Interviewer: The binder covers a surface of small hydrophobic side chains bordered by glutamates, on an HdeA/HdeB family protein from Desulfovibrio.

The target sequence is: MKKLLLLCFLAFSLTGPALADEKIDPAAFICAELVALPTTPFEALQIDGYASAAIGNTVADPQIMALLLEQVYLACQTEPTEKVLTFWQEIRKTMPNTDESPWRADKTTCGDYSANEEDGSGFVIWLDGYNRQKSGKPASVLESDATLNAFLKSCADQPKTLLLDVLGKNAK

The starting design, a 74-residue minibinder with three helices, is: NELEKKEEQPEKIVELKDLIERAKKGEVPIEEVLEELESIFKDKLEEKKDSPEYGEALERLERFKRKIINLLNQ

Folding the sequences together gives this model.
Amino acid sequence: MKKLLLLCFLAFSLTGPALADEKIDPAAFICAELVALPTTPFEALQIDGYASAAIGNTVADPQIMALLLEQVYLACQTEPTEKVLTFWQEIRKTMPNTDESPWRADKTTCGDYSANEEDGSGFVIWLDGYNRQKSGKPASVLESDATLNAFLKSCADQPKTLLLDVLGKNAK
Amino acid sequence: NELEKKEEQPEKIVELKDLIERAKKGEVPIEEVLEELESIFKDKLEEKKDSPEYGEALERLERFKRKIINLLNQ
């Protein structure tokens, strides 16, 4: 389980072009889709970021992802036409964070991201989902390679600025 | 009613998943996958026909269809 969580977080955060092509709409995701198609770590991270913003959770917690996904799958199997987000939000509320993750929407700066880029790429995907909920707009830094690169360059110039704030200014 | 609903829905999702995998291999036409998808949604869409949720449900179905078409045309 720990290895699967780590591989999920790391394996799908490797390339910018692939990340930019995989933007999803967490609010439109349906249960039949989640159950019938393999859910990618990219999709799960964006959904969890979006759901977390909606319920007031600022922590990206990779240690609970496998259990959370399993419970959402179980709920979705009996309701294929319902929104995944409805079950995701309800179930996420019941799961306390298991560890003090450094990945926090309200604290992680661009400098913190730069210091841990290997693990931080998954947090950017999560935070992109978080920002879409908070802003109420479909804007994303994953819209294109150019948008993602502009965000990363802007972040590198502002190490003390909150990662979420730079992401919000660069999302399109 | 609810018992029938529960038993039918899990079985249809498993069948849809299997059809998608077969269609990726060229064993099943994409039209059969889309027909099964519409079968899963048929009763739920009919329940929502006169509600504000109908438009949203149609949008979700269309988005999922496009995703399947894109997946299978690769």

What kind of evidence do we have?

Designer: All structures and effects here are a model's predictions, and real binding may differ.

Interviewer: In helix 3, binder Arg60 lies against target Ala28, Ile30 and Lys83. Does valine in place of Arg60 make the binder stickier?

Designer: No, it is predicted to be about equally sticky. Valine keeps only target Ile30, while binder Pro10 picks up target Thr78. Relief from repulsion by target Lys83 may offset the lost packing. Arginine stays.

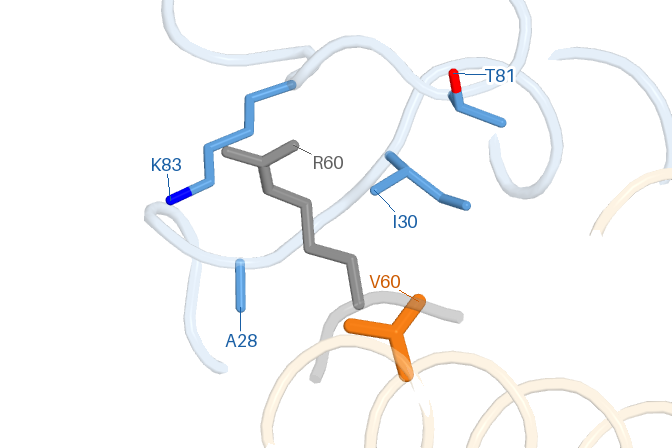
Valine in place of binder Arg60 near target Ala28, Ile30 and Lys83, with the old side chain gray, the new one orange and target residues blue. These views use one predicted model apiece and draw its polar contacts as dashes; the text goes by what most predictions agree on, which may be fewer bonds.

Interviewer: Binder Leu71, late in helix 3, grazes target Leu37. Could valine in its place weaken the interaction?

Designer: Unlikely; predicted binding stays similar. Valine makes no lasting target contact, so there seems little to lose here. The starting design remains the running best.

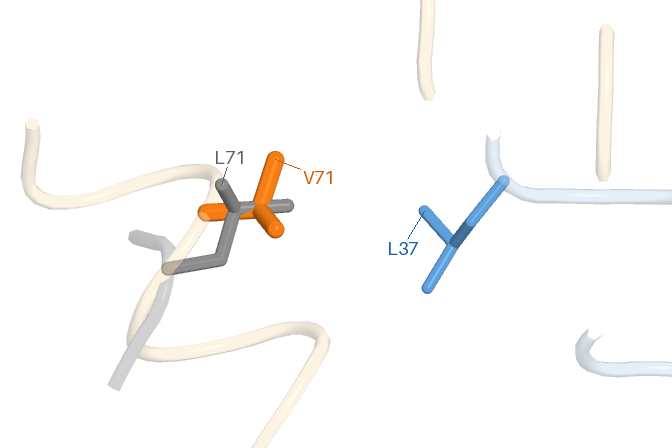
Valine in place of binder Leu71, beside target Leu37.

Interviewer: Binder Lys67, in helix 3, forms salt bridges with target Glu33 and Glu43 and leans on Leu37. Is arginine in its place likely to strengthen binding?

Designer: No, the prediction is neutral. Arginine keeps both bridges and rests against target Phe29 and Leu37. Either positive side chain seems to serve, and lysine stays.

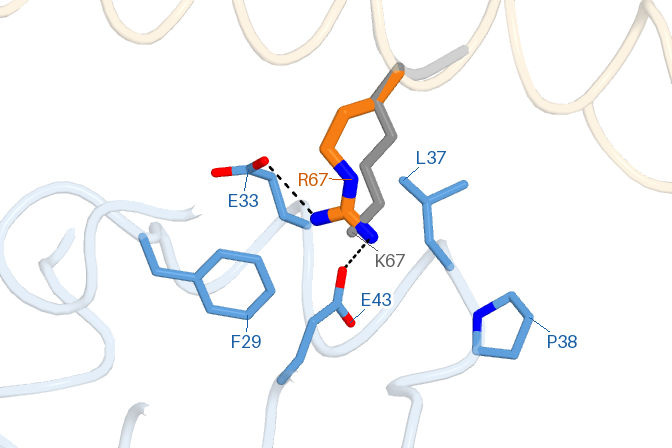
Arginine in place of binder Lys67 near target Phe29, Glu33, Leu37 and Glu43, with the old binder overlaid on the new pose.

Interviewer: Binder Asn70, a turn further along, has no stable target contact. Any binding benefit from arginine in its place?

Designer: Yes, a predicted benefit, and this mutant becomes the running best. Arginine reaches target Asp21 and forms a salt bridge with Glu22. Binder Arg63 also pairs with that glutamate, giving up a hydrogen bond to the backbone of target Ala28. A long, positive side chain probably engages an acidic loop beyond asparagine's reach.

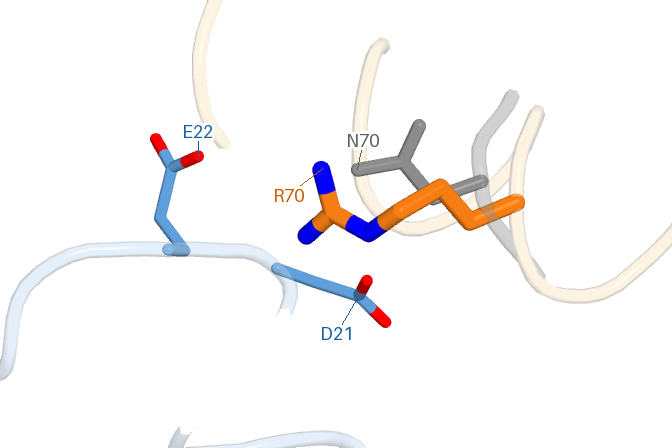
Arginine in place of binder Asn70, with target Asp21 and Glu22.

Interviewer: In helix 2, binder Phe41 sits against target Ile30, Ala32 and Thr81. Does asparagine in its place make the binder stickier?

Designer: No, it is expected to be less sticky. The mutant cannot be placed reliably on the target, so its contacts are unknown. A small polar group presumably cannot cover that largely hydrophobic patch. Phenylalanine stays.

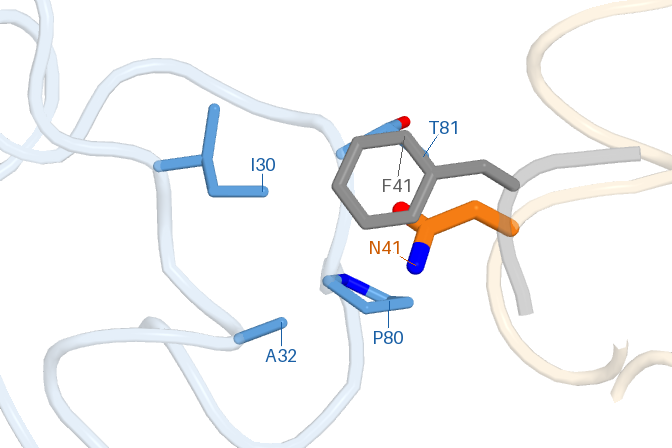
Asparagine in place of binder Phe41, with target Ile30, Ala32, Pro80 and Thr81.

Interviewer: Binder Pro10, in helix 1, only brushes target Gln77 and Thr78. Could lysine in its place weaken the interaction?

Designer: Unlikely; it is predicted to strengthen it greatly, and the mutation is carried forward. Lysine settles against target Thr78. Binder Lys6 and Lys44 gain salt bridges to target Glu79 and Glu82 respectively, and binder Lys17 hydrogen-bonds to target Tyr73. Removing proline may let the helix seat better, and positive charge may suit the acidic surroundings.

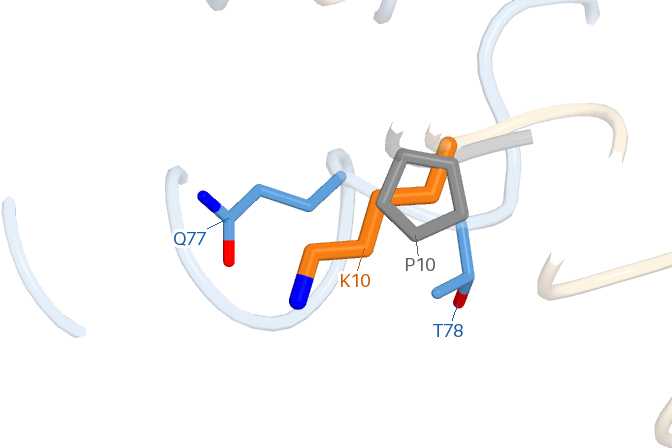
Lysine in place of binder Pro10, with target Gln77 and Thr78.

Interviewer: In helix 3, binder Arg63 now pairs with target Glu22 and hydrogen-bonds to the backbone of target Lys23. Is lysine in its place likely to strengthen binding?

Designer: No, it is predicted to weaken it, so arginine stays. Lysine only skims target Asp25 and Ala28, and contacts elsewhere are both gained and lost. Charge alone seems insufficient; arginine's broad tip can donate hydrogen bonds in arrangements lysine cannot match.

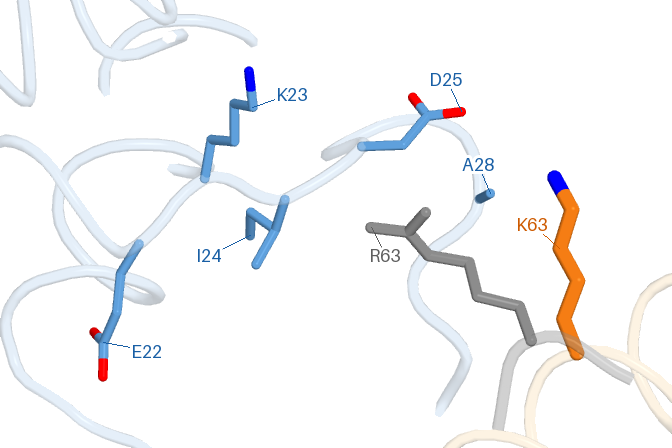
Lysine in place of binder Arg63, with target Glu22, Lys23, Asp25 and Ala28.

Interviewer: Any benefit from leucine in place of binder Arg63, by that same loop?

Designer: None. It is a large predicted liability and is dropped. Leucine has no lasting target contact, although binder Arg70 gains packing against target Glu22. The likely cause is that a hydrocarbon side chain supplies neither the salt bridge nor the hydrogen bond.

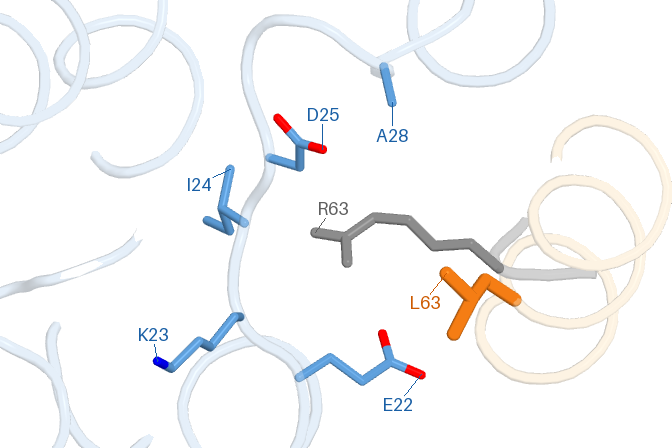
Leucine in place of binder Arg63, with target Glu22, Lys23, Asp25 and Ala28.

Interviewer: Does glutamate in place of binder Arg63, the partner of target Glu22, make the binder stickier?

Designer: No, it is modelled as less sticky. Glutamate finds no steady partner, and binder Arg66 loses its bridge to target Glu22. Repulsion is plausible, but the contacts don't explain why leucine fares worse. Every replacement loses arginine's hold on the loop, which may be the shared cause. Arginine stays.

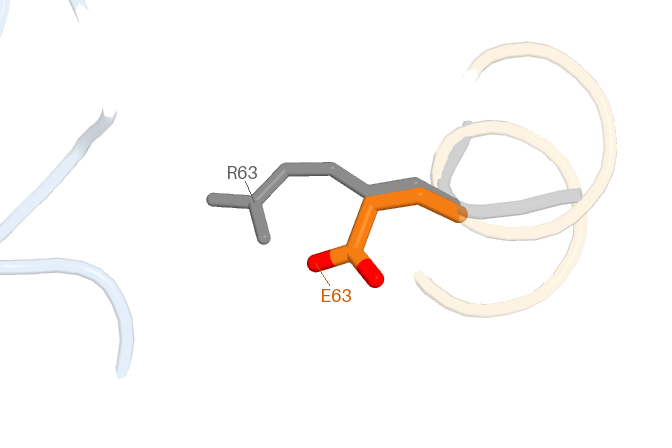
Glutamate in place of binder Arg63, with the old binder overlaid on the new pose and no target residue near enough to draw.

Interviewer: Binder Lys17, in helix 1, touches target Ala36 and hydrogen-bonds to Tyr73. Could valine in its place weaken the interaction?

Designer: Unlikely; computed binding is about the same. Valine keeps target Ala36 without the hydrogen bond, and binder Arg70 gains contact with target Asp21. That bond probably contributes little. The running best is unchanged.

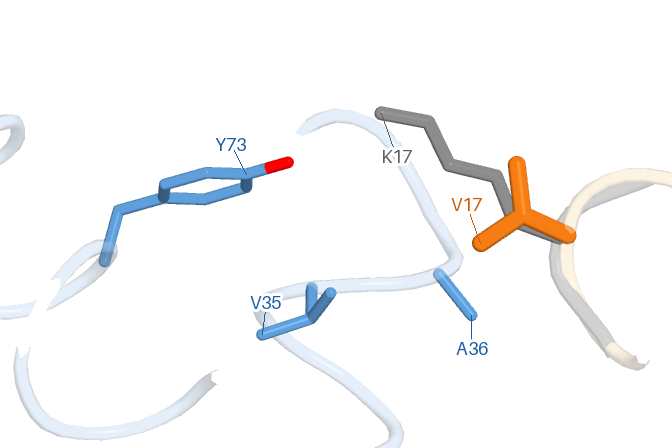
Valine in place of binder Lys17, with target Val35, Ala36 and Tyr73.

Interviewer: Binder Phe64, in helix 3, covers target Ile30, Ala32, Glu33 and Leu37. Is tryptophan in its place likely to strengthen binding?

Designer: No, predicted binding is far weaker. Tryptophan loses target Leu37, which binder Ile68 picks up. Binder Arg63 gains a bridge to target Glu33 but loses its backbone hydrogen bond, and binder Arg66 lets go of target Glu22. The larger ring may shift the helix against the target. Phenylalanine stays.

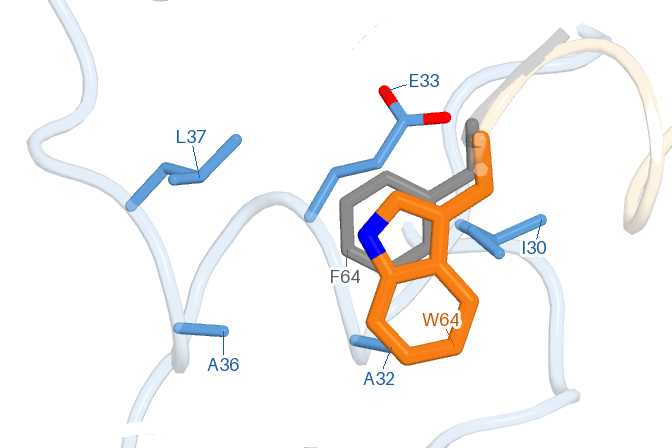
Tryptophan in place of binder Phe64, with target Ile30, Ala32, Glu33 and Leu37.

Interviewer: Binder Ile40, in helix 2, rests on target Pro80. Any binding benefit from glutamate in its place?

Designer: None; it is a predicted liability, so isoleucine stays. Glutamate hardly reaches the proline, and the bridges from binder Lys6 and Lys44 to target Glu79 and Glu82 disappear. A negative group probably suits neither the nonpolar ring nor its acidic neighbors.

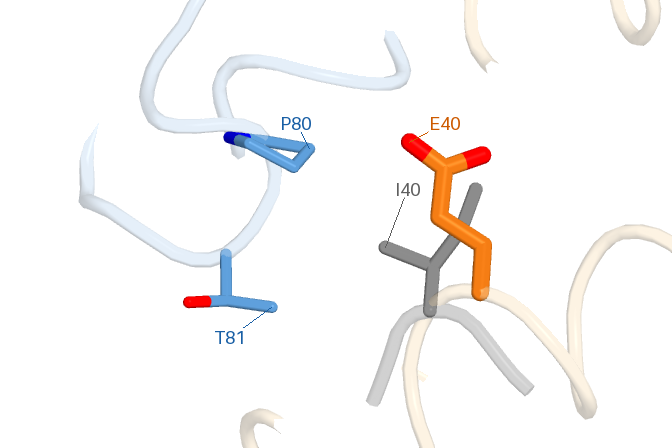
Glutamate in place of binder Ile40, with target Pro80 and Thr81.

Interviewer: Binder Val14, in helix 1, makes no consistent target contact. Does leucine in its place make the binder stickier?

Designer: Yes, stickier in the prediction, and this is the new running best. Leucine lightly touches target Val35, Tyr73 and Gln77, while binder Ile13 gains packing against that glutamine. The extra reach may fill out the interface's edge, though such faint contacts are a thin explanation.

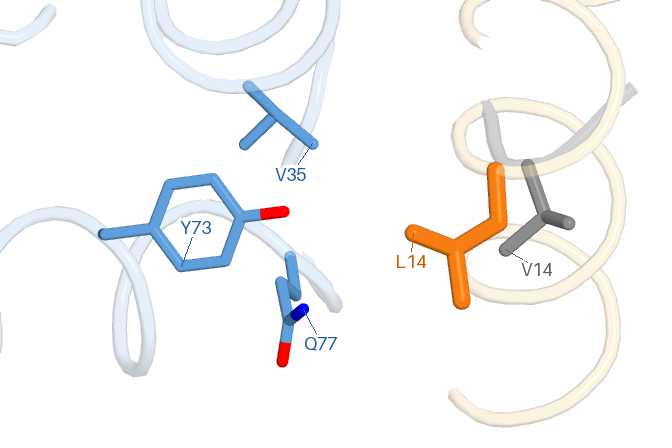
Leucine in place of binder Val14, with target Val35, Tyr73 and Gln77.

Interviewer: Back at the contact with target Pro80, could tyrosine in place of binder Ile40 weaken the interaction?

Designer: Yes, it is expected to weaken it. Tyrosine keeps the proline, adds target Ala32 and Val35, and hydrogen-bonds to the backbone of Gln77. But amid other shifts, binder Lys6, Gln9 and Lys10 lose contacts with target Glu79, Pro80 and Thr78 respectively. Its bulk may displace helix 1, outweighing the local gains. Isoleucine stays.

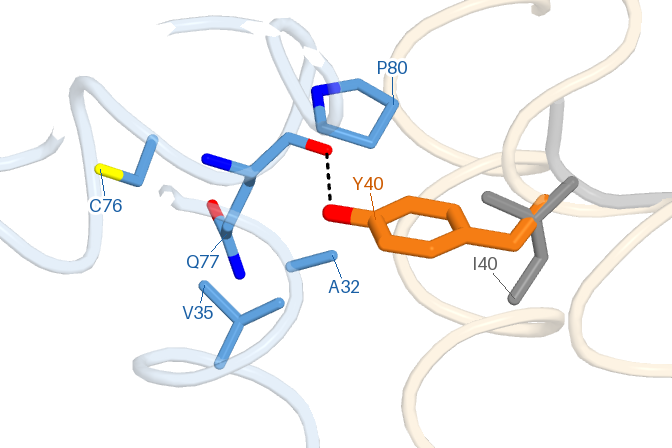
Tyrosine in place of binder Ile40 near target Ala32, Val35, Gln77 and Pro80, with the old binder overlaid on the new pose.

Interviewer: Binder Leu14 skims target Val35, Tyr73 and Gln77. Is methionine in its place likely to strengthen binding?

Designer: No, it is modelled as neutral, so leucine stays. Methionine makes the same light contacts, although binder Ile13 loses target Gln77. That suggests a longer nonpolar side chain matters more here than that neighboring contact.

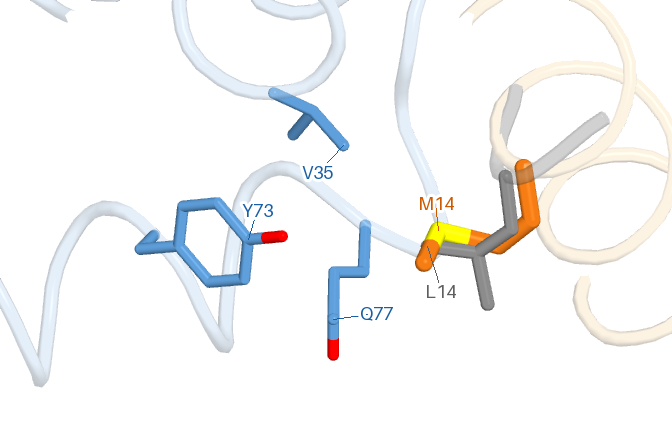
Methionine in place of binder Leu14, with target Val35, Tyr73 and Gln77.

Interviewer: Binder Lys67 still bridges target Glu33 and Glu43 and touches Leu37. Any benefit from tyrosine in its place?

Designer: None. It is a severe predicted liability and is not kept. Tyrosine retains target Leu37 but neither bridge. Among other changes, binder Arg63 switches from target Glu22 to Glu33, and binder Phe41 loses target Ala32. The glutamate pair seems to need a positive partner.

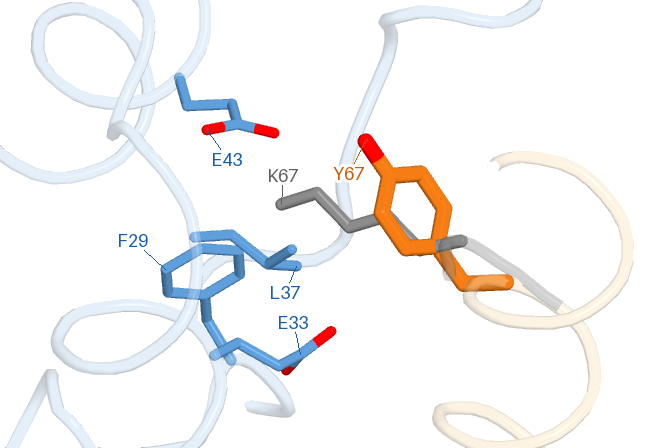
Tyrosine in place of binder Lys67, with target Phe29, Glu33, Leu37 and Glu43.

Interviewer: Facing the same glutamates, does glutamine in place of binder Lys67 make the binder stickier?

Designer: No, it is computed to be less sticky. Glutamine hydrogen-bonds to target Glu33, but both bridges go, and binder Arg63 again loses target Glu22. With arginine tolerated earlier and both neutral replacements costly, charge is probably what counts. Lysine stays.

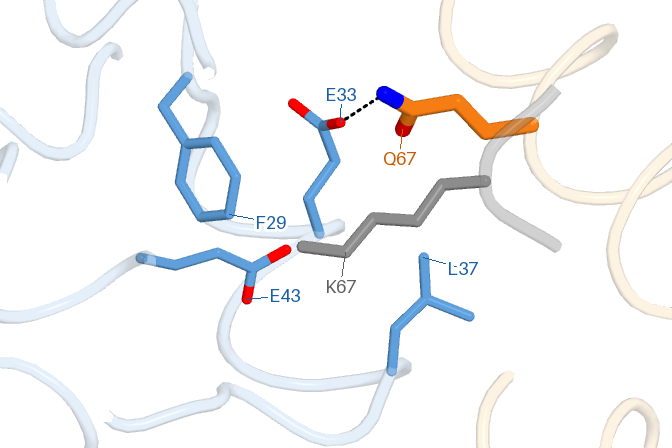
Glutamine in place of binder Lys67, with target Phe29, Glu33, Leu37 and Glu43.

Interviewer: Binder Ile13, in helix 1, nestles among target Ala32, Val35, Gln77 and Pro80. Could valine in its place weaken the interaction?

Designer: Unlikely; it is predicted to strengthen it, and the mutation is kept. Valine touches the same residues, so the contacts don't explain the gain. Perhaps the smaller side chain fits more comfortably.

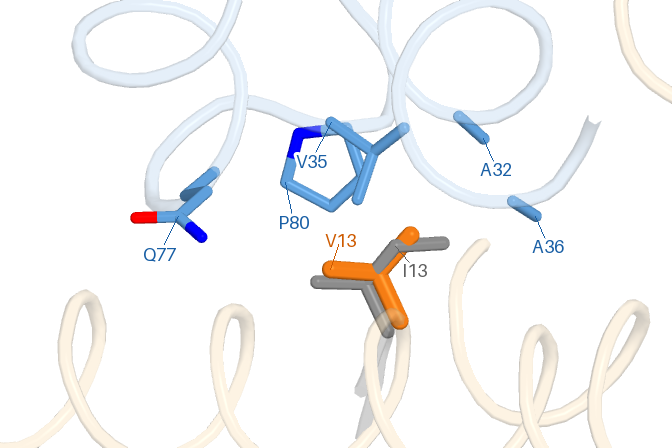
Valine in place of binder Ile13, with target Ala32, Val35, Gln77 and Pro80.

Interviewer: Which design is best overall?

Designer: The binder with lysine in place of Pro10, valine in place of Ile13, leucine in place of Val14 and arginine in place of Asn70. Its predicted binding is far better than the starting design's, and its interface is modelled with confidence.

Its sequence is: NELEKKEEQKEKVLELKDLIERAKKGEVPIEEVLEELESIFKDKLEEKKDSPEYGEALERLERFKRKIIRLLNQ

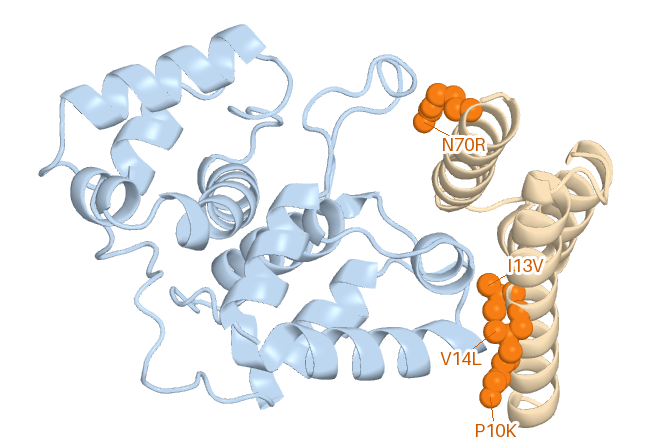
The whole final complex, with the target pale blue, the binder pale orange and side chains that differ from the start as orange spheres.

Interviewer: What does this target want from a binder?

Designer: The predictions favor a closely fitted hydrophobic center. Binder Phe41 and Phe64 cover the patch around target Ile30, while compact, branched binder Val13 and Ile40 meet target Pro80. At the edge, leucine or methionine suits binder position 14.

Around that center, they favor positive charge on the binder: lysine or arginine at 67 for target Glu33 and Glu43, and arginines at 63 and 70 for target Glu22. They also prefer lysine to proline at binder position 10, beside target Thr78. Binder positions 17, 60 and 71 accept valine with little predicted change.

They disfavor asparagine at binder position 41, glutamate at 40, neutral side chains at 67, and replacing Arg63 even with lysine. They also argue against tyrosine at 40 and tryptophan at 64, where extra bulk seems to cost contacts elsewhere.